The starting design was an antibody Fv set against a CHC2 zinc finger domain-containing protein from Xanthomonadales. All structures and binding effects here were computed, not measured.

Target: MAKSTPSTLPRNWRKRLPHAGDYYHRHVEKLSPPNASGNASGCCPFHTDRAPSLSVQLDGRGLFKCHGCGEHGDLIQFHMTLTGLSFARAVRDLMSTRS

Starting design: VH: EVQLVESGGGLVKPGGSLKLSCAASGFDFDDGWTSWVRQSPEKRLEWVAEVMAAFGEEYYPDTLTGRFTISRDNAKNTLYLEMTSLRSEDTAMYYCASRDYDLDYWGQGTLVTVSA VL: DIVMTQSPSSLAVSVGEKVTMSCRSSQSLLPERGKNNNLAWFQQKPGQSPKMLIYWASFRASGVPDRFTGSGSGTDFTLTISSVQAEDLAVYYCKQRSPPGTFGGGTKLEIK

Predicted structure:
Amino acid sequence: MAKSTPSTLPRNWRKRLPHAGDYYHRHVEKLSPPNASGNASGCCPFHTDRAPSLSVQLDGRGLFKCHGCGEHGDLIQFHMTLTGLSFARAVRDLMSTRS
Amino acid sequence: EVQLVESGGGLVKPGGSLKLSCAASGFDFDDGWTSWVRQSPEKRLEWVAEVMAAFGEEYYPDTLTGRFTISRDNAKNTLYLEMTSLRSEDTAMYYCASRDYDLDYWGQGTLVTVSA
Amino acid sequence: DIVMTQSPSSLAVSVGEKVTMSCRSSQSLLPERGKNNNLAWFQQKPGQSPKMLIYWASFRASGVPDRFTGSGSGTDFTLTISSVQAEDLAVYYCKQRSPPGTFGGGTKLEIK
Repeated sequence: MAKSTPSTLPRNWRKRLPHAGDYYHRHVEKLSPPNASGNASGCCPFHTDRAPSLSVQLDGRGLFKCHGCGEHGDLIQFHMTLTGLSFARAVRDLMSTRS
Repeated sequence: EVQLVESGGGLVKPGGSLKLSCAASGFDFDDGWTSWVRQSPEKRLEWVAEVMAAFGEEYYPDTLTGRFTISRDNAKNTLYLEMTSLRSEDTAMYYCASRDYDLDYWGQGTLVTVSA
Repeated sequence: DIVMTQSPSSLAVSVGEKVTMSCRSSQSLLPERGKNNNLAWFQQKPGQSPKMLIYWASFRASGVPDRFTGSGSGTDFTLTISSVQAEDLAVYYCKQRSPPGTFGGGTKLEIK
């Protein structure tokens, strides 16, 4: 396999990311409505999770924390953990799925 | 340009207290993951407090629980570490750190010396 | 807590030589269903704060030269410097990222 493509993100890439709520509704099972702080709970995709143990921020940076397995980060880190992509490739992948 | 600047270190006697500050510029602490990390004279690195403000969660090592408190003032974009009942083994360089996507920001540190 | 063990504790090499150093964790850093190991490598040059070199075991942070390569998975990880430069004089730390994040004891790299 050829070496990875170099990072070439546009300077405004932060504004071209999908809305965190839209992303998490697609990728998190049993996602609750947001609470007063704008956070929701759902099933963590990174371990066997029968009861919701994942907390996600449905706006802004899309911060997340799993209280079961300890995985945490922002929207991009969530996507990187799901896909195994590098930071720049994950950002490009996320921008390409924005609608 | 992002900068984190720690202050408030100094010489204190055992049993004393200090409050460290970390002022950010070019970056907002906001709801993100922030922490204090210390480095002993033997160069060992140890986290001493972490907060995930978005979810209201604070974490401390068991050996430090009850002695150290992390807090934030978003209006001043400043992270704090309040330290009480200080001991000689708390002597270290104290760094604040924050994460913005794939970037990990560290300050230059503030030295705390606990000595009789 | 997850214990991080680094080896060697120090080593000395000449400019241009290849260096490898290792980091072992007391439990797997690869999530049950995730793709990325929760392991980072940091460089601390004399008089400076730590700087992240490698995140998630194998990805170079922004601005890090290609000579730095991270590898490994699960419990065993390696940092390789393919051709050491004089400015690489530093202590190198691994850190696991699961709360509470813990550091290895460091590997001191000296230049002959």

Numbering is sequential along each chain. Binder residues carry HC (heavy chain) or LC (light chain); unmarked residues are the target's. HC Tyr101 lay against a patch including Ile76 and Phe87, HC Phe55 covered Leu63 and the Phe64–Lys65 strand, and HC Glu57 formed a salt bridge with Lys65. The first LC loop followed Phe46 through Thr48, while LC Trp56 rested on Gln77 and Met80.

## Round 1

Leucine in place of LC Pro31 and valine in place of LC Gly34 were predicted to be harmless but no help, so the start remained the parent. Both reached Phe46, but the pose shifted and HC hydrogen bonds to Gln57 and Asn39 disappeared, perhaps cancelling the gain.

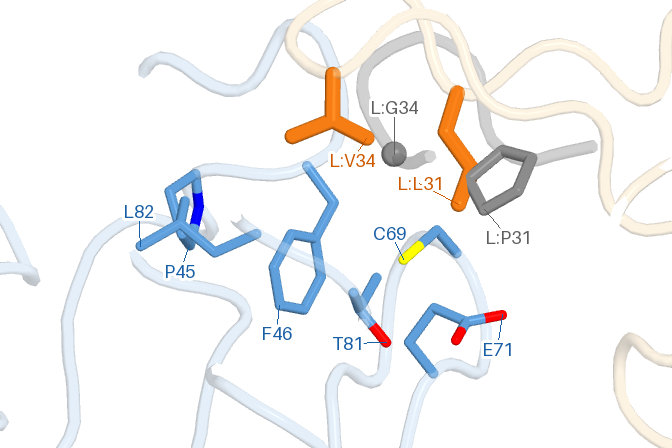
LC Pro31 to leucine and LC Gly34 to valine near Phe46, with old side chains gray, new ones orange and target residues blue. The close-ups each come from a single predicted structure, whose polar contacts are dashed; the text follows the consensus of the predictions, so the two can differ.

## Round 2

With isoleucine in place of HC Ala53 and glutamate in place of HC Asp102, the modelled interface improved, making this the parent. The aspartate had touched Phe87; the longer glutamate hydrogen-bonded to Gln77. In the shifted pose, HC Tyr101 also bonded to Asp74. The isoleucine made no lasting contact, though it may have contributed indirectly.

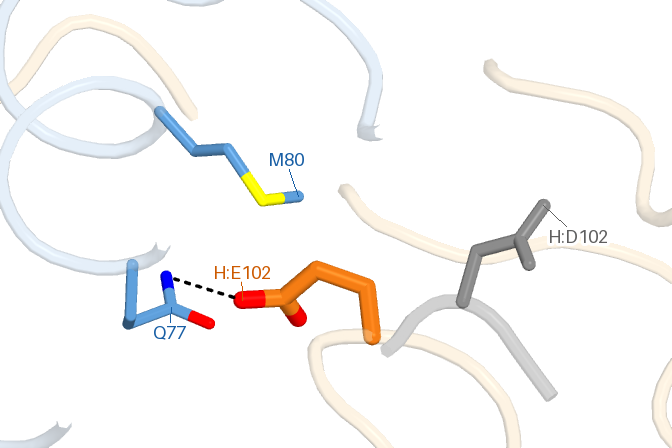
HC Asp102 to glutamate beside Gln77 and Met80, overlaid on the new pose.

## Round 3

Tryptophan in place of HC Tyr101 and methionine in place of LC Pro99 were predicted to impair binding. Methionine kept proline's contact with His72. The bulkier tryptophan reached Trp13 and Leu17 but gave up Gln77, Met80 and the Asp74 hydrogen bond, suggesting a poorer fit.

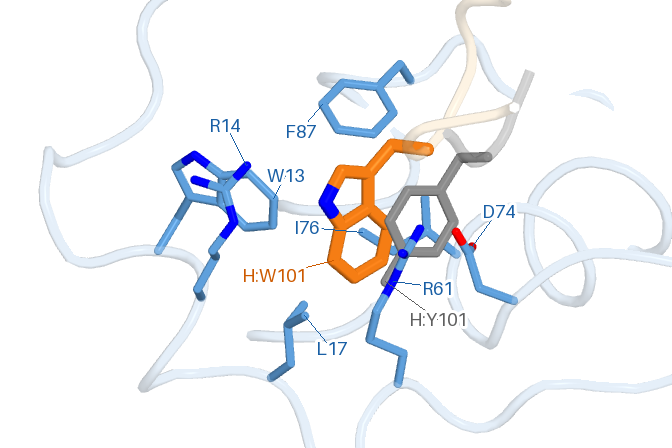
HC Tyr101 to tryptophan among Trp13, Leu17 and Asp74, overlaid on the new pose.

## Round 4

Proline in place of HC Gly26 and aspartate in place of LC Asn38 made the modelled interaction much weaker. Aspartate gained a hydrogen bond to His72, but the pose moved and HC Tyr101 lost Gln77, Met80 and its Asp74 bond. The proline, off the interface, may have strained its loop.

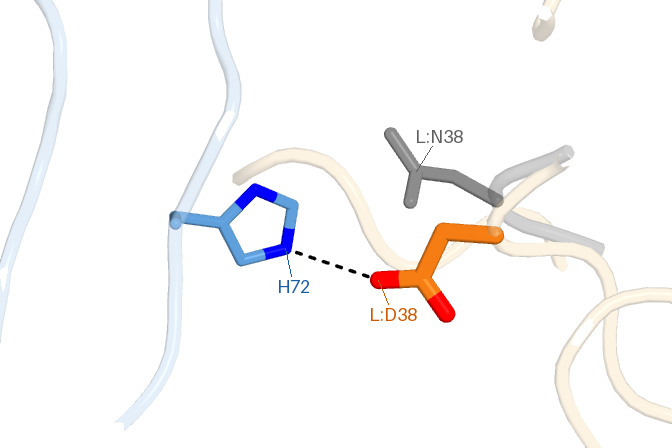
LC Asn38 to aspartate beside His72, overlaid on the new pose.

## Round 5

Given histidine in place of HC Phe55 and isoleucine in place of HC Tyr101, the Fv was far less likely to bind, by the model. No reliable pose emerged. The original rings had covered Leu63 and Ile76 respectively, so two hydrophobic anchors were probably disturbed together.

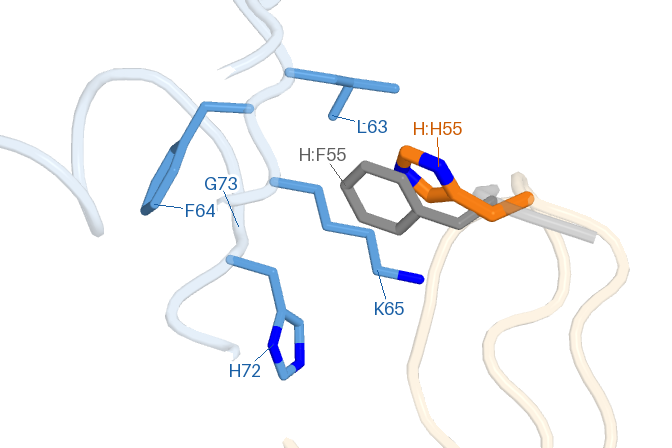
HC Phe55 to histidine near Leu63, Phe64 and Lys65, overlaid on the parent's pose.

## Round 6

Asparagine in place of HC Gly26, alanine in place of HC Asp100, tyrosine in place of LC Trp56 and serine in place of LC Phe59 left predicted binding about level, and the parent stayed. Only the tryptophan had made substantial contact, and tyrosine preserved its packing against Met80. HC Tyr101 lost its Asp74 bond, which suggests that bond was dispensable.

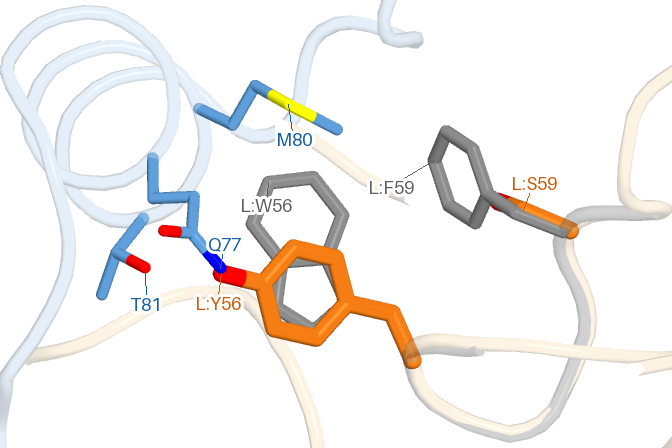
LC Trp56 to tyrosine and LC Phe59 to serine, with Gln77 and Met80, overlaid on the new pose.

## Round 7

Serine in place of HC Gly32, glycine in place of HC Phe55, arginine in place of HC Tyr101 and isoleucine in place of HC Glu102 were predicted to be harmful. Glycine offered no side chain to Leu63, and isoleucine could not keep the Gln77 bond. The Fv docked differently, with arginine against Lys65, Gly70 and His72.

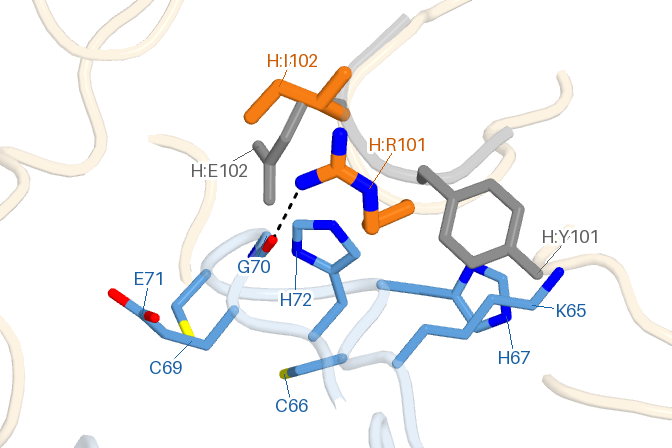
HC Tyr101 to arginine and HC Glu102 to isoleucine near Gly70 and His72, overlaid on the new pose.

## Round 8

With tryptophan in place of both HC Phe27 and HC Phe55, leucine in place of LC Gly34 and serine in place of LC Trp56, the modelled interface deteriorated sharply. HC Trp55 still covered the strand, and leucine reached Phe46. The small serine, however, left Met80, Gly84 and Leu85 behind, a plausible source of the damage.

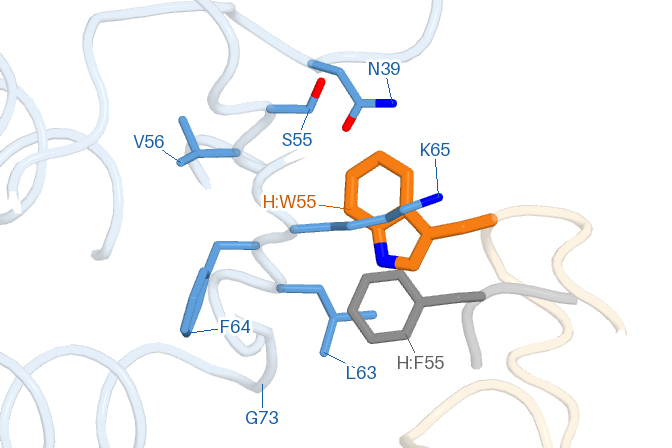
HC Phe55 to tryptophan against Ser55, Leu63 and Lys65.

## Round 9

Tryptophan in place of HC Phe27 and glutamine in place of HC Glu102 weakened the modelled interaction. Glutamine kept the Gln77 hydrogen bond and tryptophan only grazed Arg61, so the contacts do not explain the result.

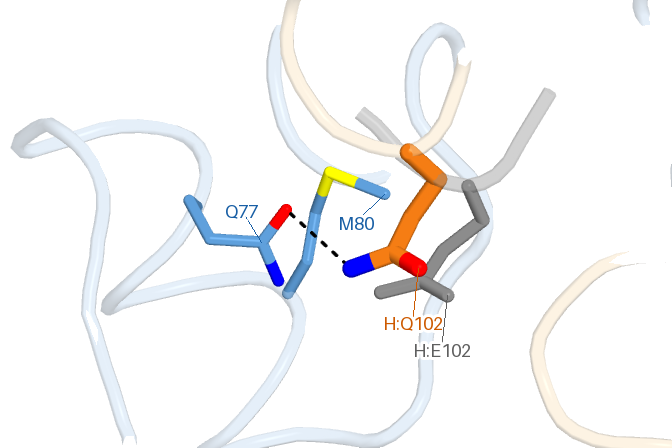
HC Glu102 to glutamine beside Gln77 and Met80.

## Round 10

Glutamine in place of HC Met52 and serine in place of LC Asn36 made binding less likely, by the model. Methionine had rested on His72, whereas the polar glutamine merely brushed Leu63. Serine stayed peripheral. Lost packing may be responsible, since HC Tyr101 also left Gln77 and Met80.

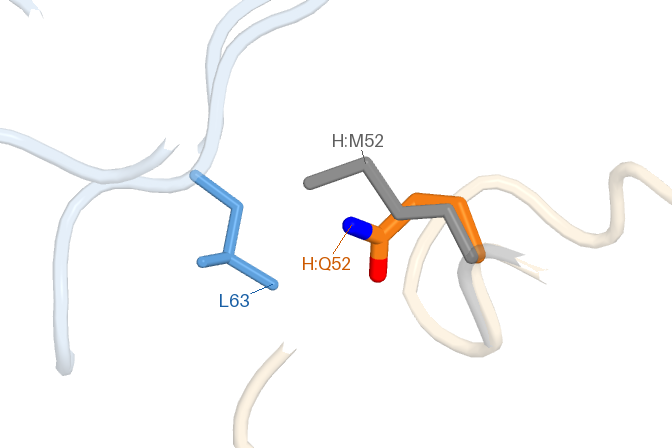
HC Met52 to glutamine near Leu63, overlaid on the new pose.

## Round 11

Isoleucine in place of HC Ala54, with glutamine in place of HC Glu102, was predicted to impair binding. Isoleucine made fuller contact with Leu63, but the pose shifted and glutamine touched Gln77 without a hydrogen bond. Together with round 9, this hints that glutamate's charge mattered.

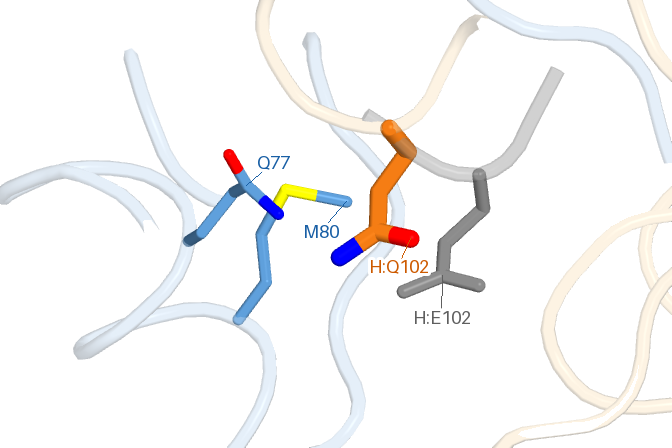
HC Glu102 to glutamine near Gln77 and Met80.

## Round 12

After phenylalanine went in place of HC Gly32 and glutamine in place of LC Glu32, the modelled interaction got much weaker. Glutamine retained the hydrogen bonds to Thr48. The new ring hardly reached Arg61 and may have crowded its own loop; elsewhere, HC Glu102 lost its Gln77 bond.

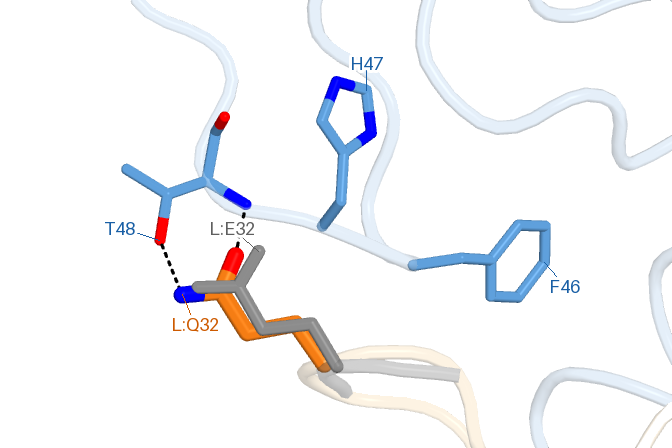
LC Glu32 to glutamine along Phe46, His47 and Thr48.

## Round 13

Asparagine in place of HC Asp30, leucine in place of HC Asp31, tyrosine in place of HC Glu57 and phenylalanine in place of HC Tyr101 were predicted to be very harmful. The salt bridges from HC Asp31 to Arg61 and HC Glu57 to Lys65 vanished, probably a costly loss. Phenylalanine, lacking a hydroxyl, also dropped the Asp74 bond.

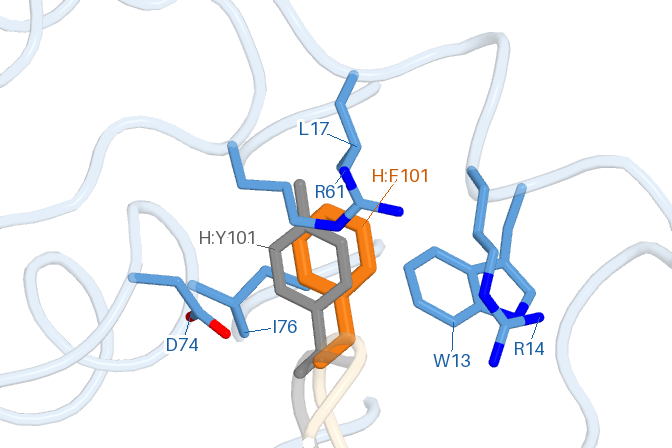
HC Tyr101 to phenylalanine among Trp13, Asp74 and Ile76, overlaid on the new pose.

## Round 14

With arginine in place of HC Tyr101, glutamate in place of LC Asn36 and lysine in place of both LC Phe59 and LC Pro99, the modelled interface deteriorated badly. Arginine formed a salt bridge with Asp74 but lost Ile76 and sat near Arg61, where like charges may have repelled. LC Lys99 gave up proline's contact with His72.

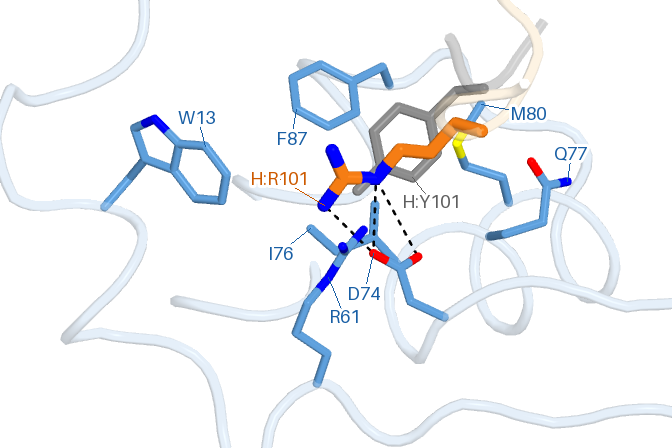
HC Tyr101 to arginine among Arg61, Asp74 and Phe87.

## Round 15

Lysine in place of HC Tyr101 and serine in place of LC Lys35 left the Fv far less likely to bind, by the model. It could not be placed reliably. Putting a flexible cation where a ring had covered Ile76, Met80 and Phe87 seems a likelier cause than shortening the side chain beside Gly84.

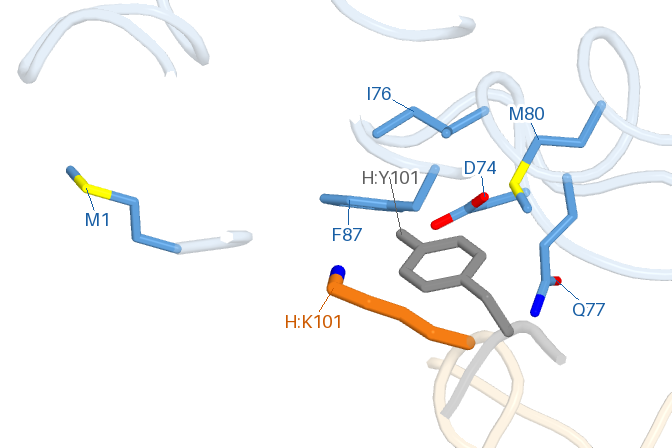
HC Tyr101 to lysine with Asp74, Ile76 and Phe87.

## Round 16

Tyrosine in place of HC Phe55, arginine in place of HC Tyr59, tryptophan in place of HC Tyr101 and lysine in place of LC Arg33 were predicted to impair binding severely. The pose was too uncertain to read. Both enlarged rings may have fitted poorly, and the arginine may have opposed Lys65.

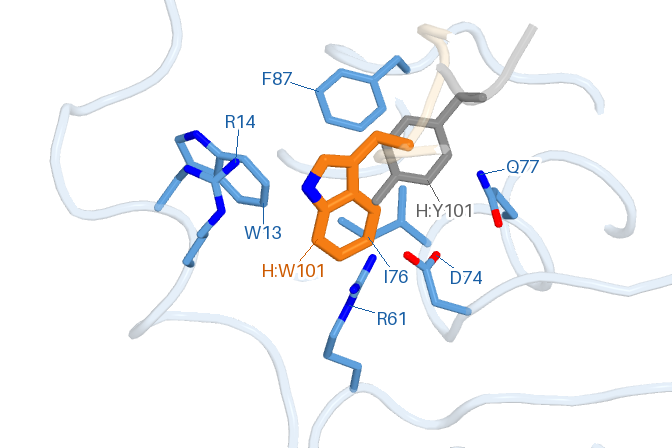
HC Tyr101 to tryptophan with Trp13, Asp74 and Phe87.

## Round 17

Isoleucine in place of LC Arg33 and tyrosine in place of LC Phe59 gave a weaker modelled interaction. Isoleucine kept the backbone bond to Phe46 and the packing against Phe46 and His47, while tyrosine, like phenylalanine, only skimmed Gly84. The contacts leave this decline unexplained.

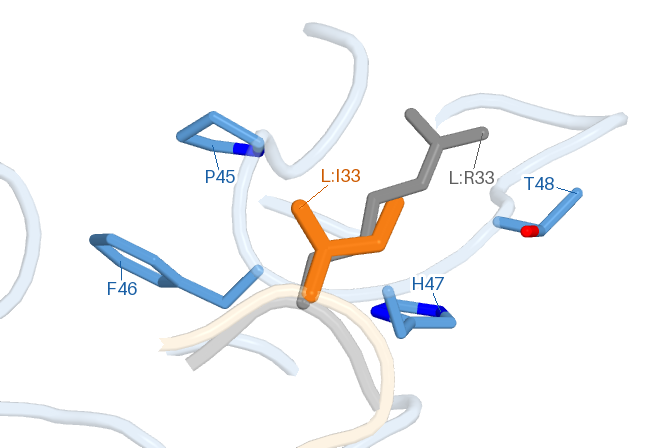
LC Arg33 to isoleucine beside Phe46 and His47.

## Round 18

Glutamate in place of HC Asp31, lysine in place of LC Arg33 and leucine in place of both LC Pro31 and LC Asn38 were predicted to be helpful, and all were kept. Glutamate preserved the Arg61 salt bridge, and lysine held the Phe46 backbone bond while adding contact with Thr48. LC Leu31 settled against Phe46, Cys69 and Glu71, whereas LC Leu38 stayed marginal. Fuller packing may have helped, but LC Leu31 had brought no net gain in round 1, and no substitution was tested alone.

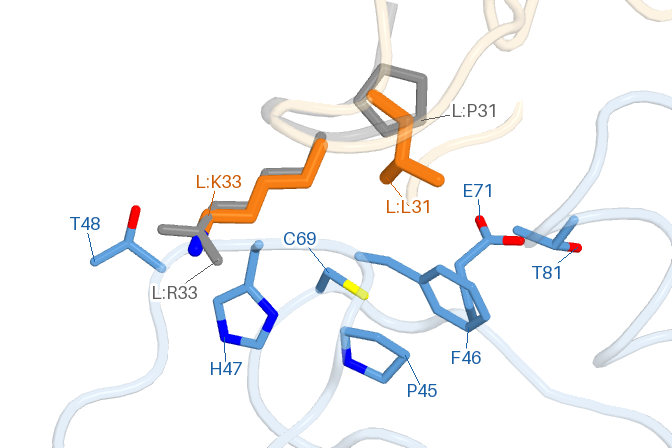
LC Arg33 to lysine and LC Pro31 to leucine near Phe46, Thr48 and Cys69.

## What the predictions favored

The best design combined the substitutions of rounds 2 and 18. It was far more likely to bind than the start, by the model, though confidence in its interface was moderate.

Final design: VH: EVQLVESGGGLVKPGGSLKLSCAASGFDFDEGWTSWVRQSPEKRLEWVAEVMIAFGEEYYPDTLTGRFTISRDNAKNTLYLEMTSLRSEDTAMYYCASRDYELDYWGQGTLVTVSA VL: DIVMTQSPSSLAVSVGEKVTMSCRSSQSLLLEKGKNNLLAWFQQKPGQSPKMLIYWASFRASGVPDRFTGSGSGTDFTLTISSVQAEDLAVYYCKQRSPPGTFGGGTKLEIK

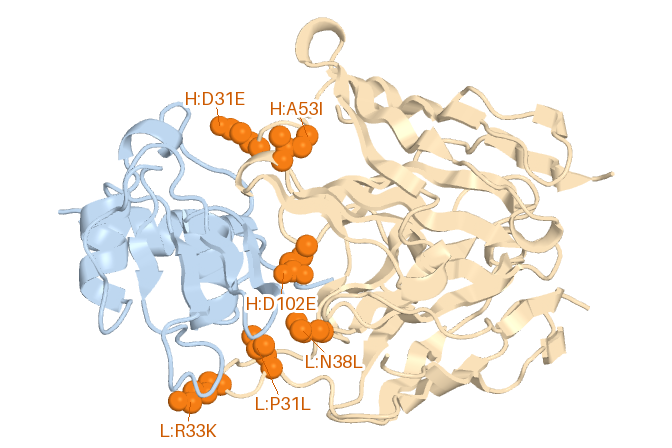
The final complex, with the target pale blue, the binder pale orange and side chains changed from the start as orange spheres.

The predictions favored two aromatic anchors: HC Tyr101 against Ile76, Met80 and Phe87, and HC Phe55 across Leu63 through Lys65. Every variant replacing either fared worse, although always alongside other substitutions. Around them, acidic side chains were preferred, with HC Glu31 facing Arg61, HC Glu57 facing Lys65 and HC Glu102 reaching Gln77.

The favored light chain kept an aromatic ring at LC 56 on Met80, and met the Phe46–Thr48 loop with LC Leu31, a hydrogen-bonding LC Glu32 and a long basic residue at LC 33. The predictions argued against resizing the anchors, putting positive charge at HC 101, neutralizing the acids, adding bulk at HC 32, or trading the packing of HC Met52 for a polar side chain.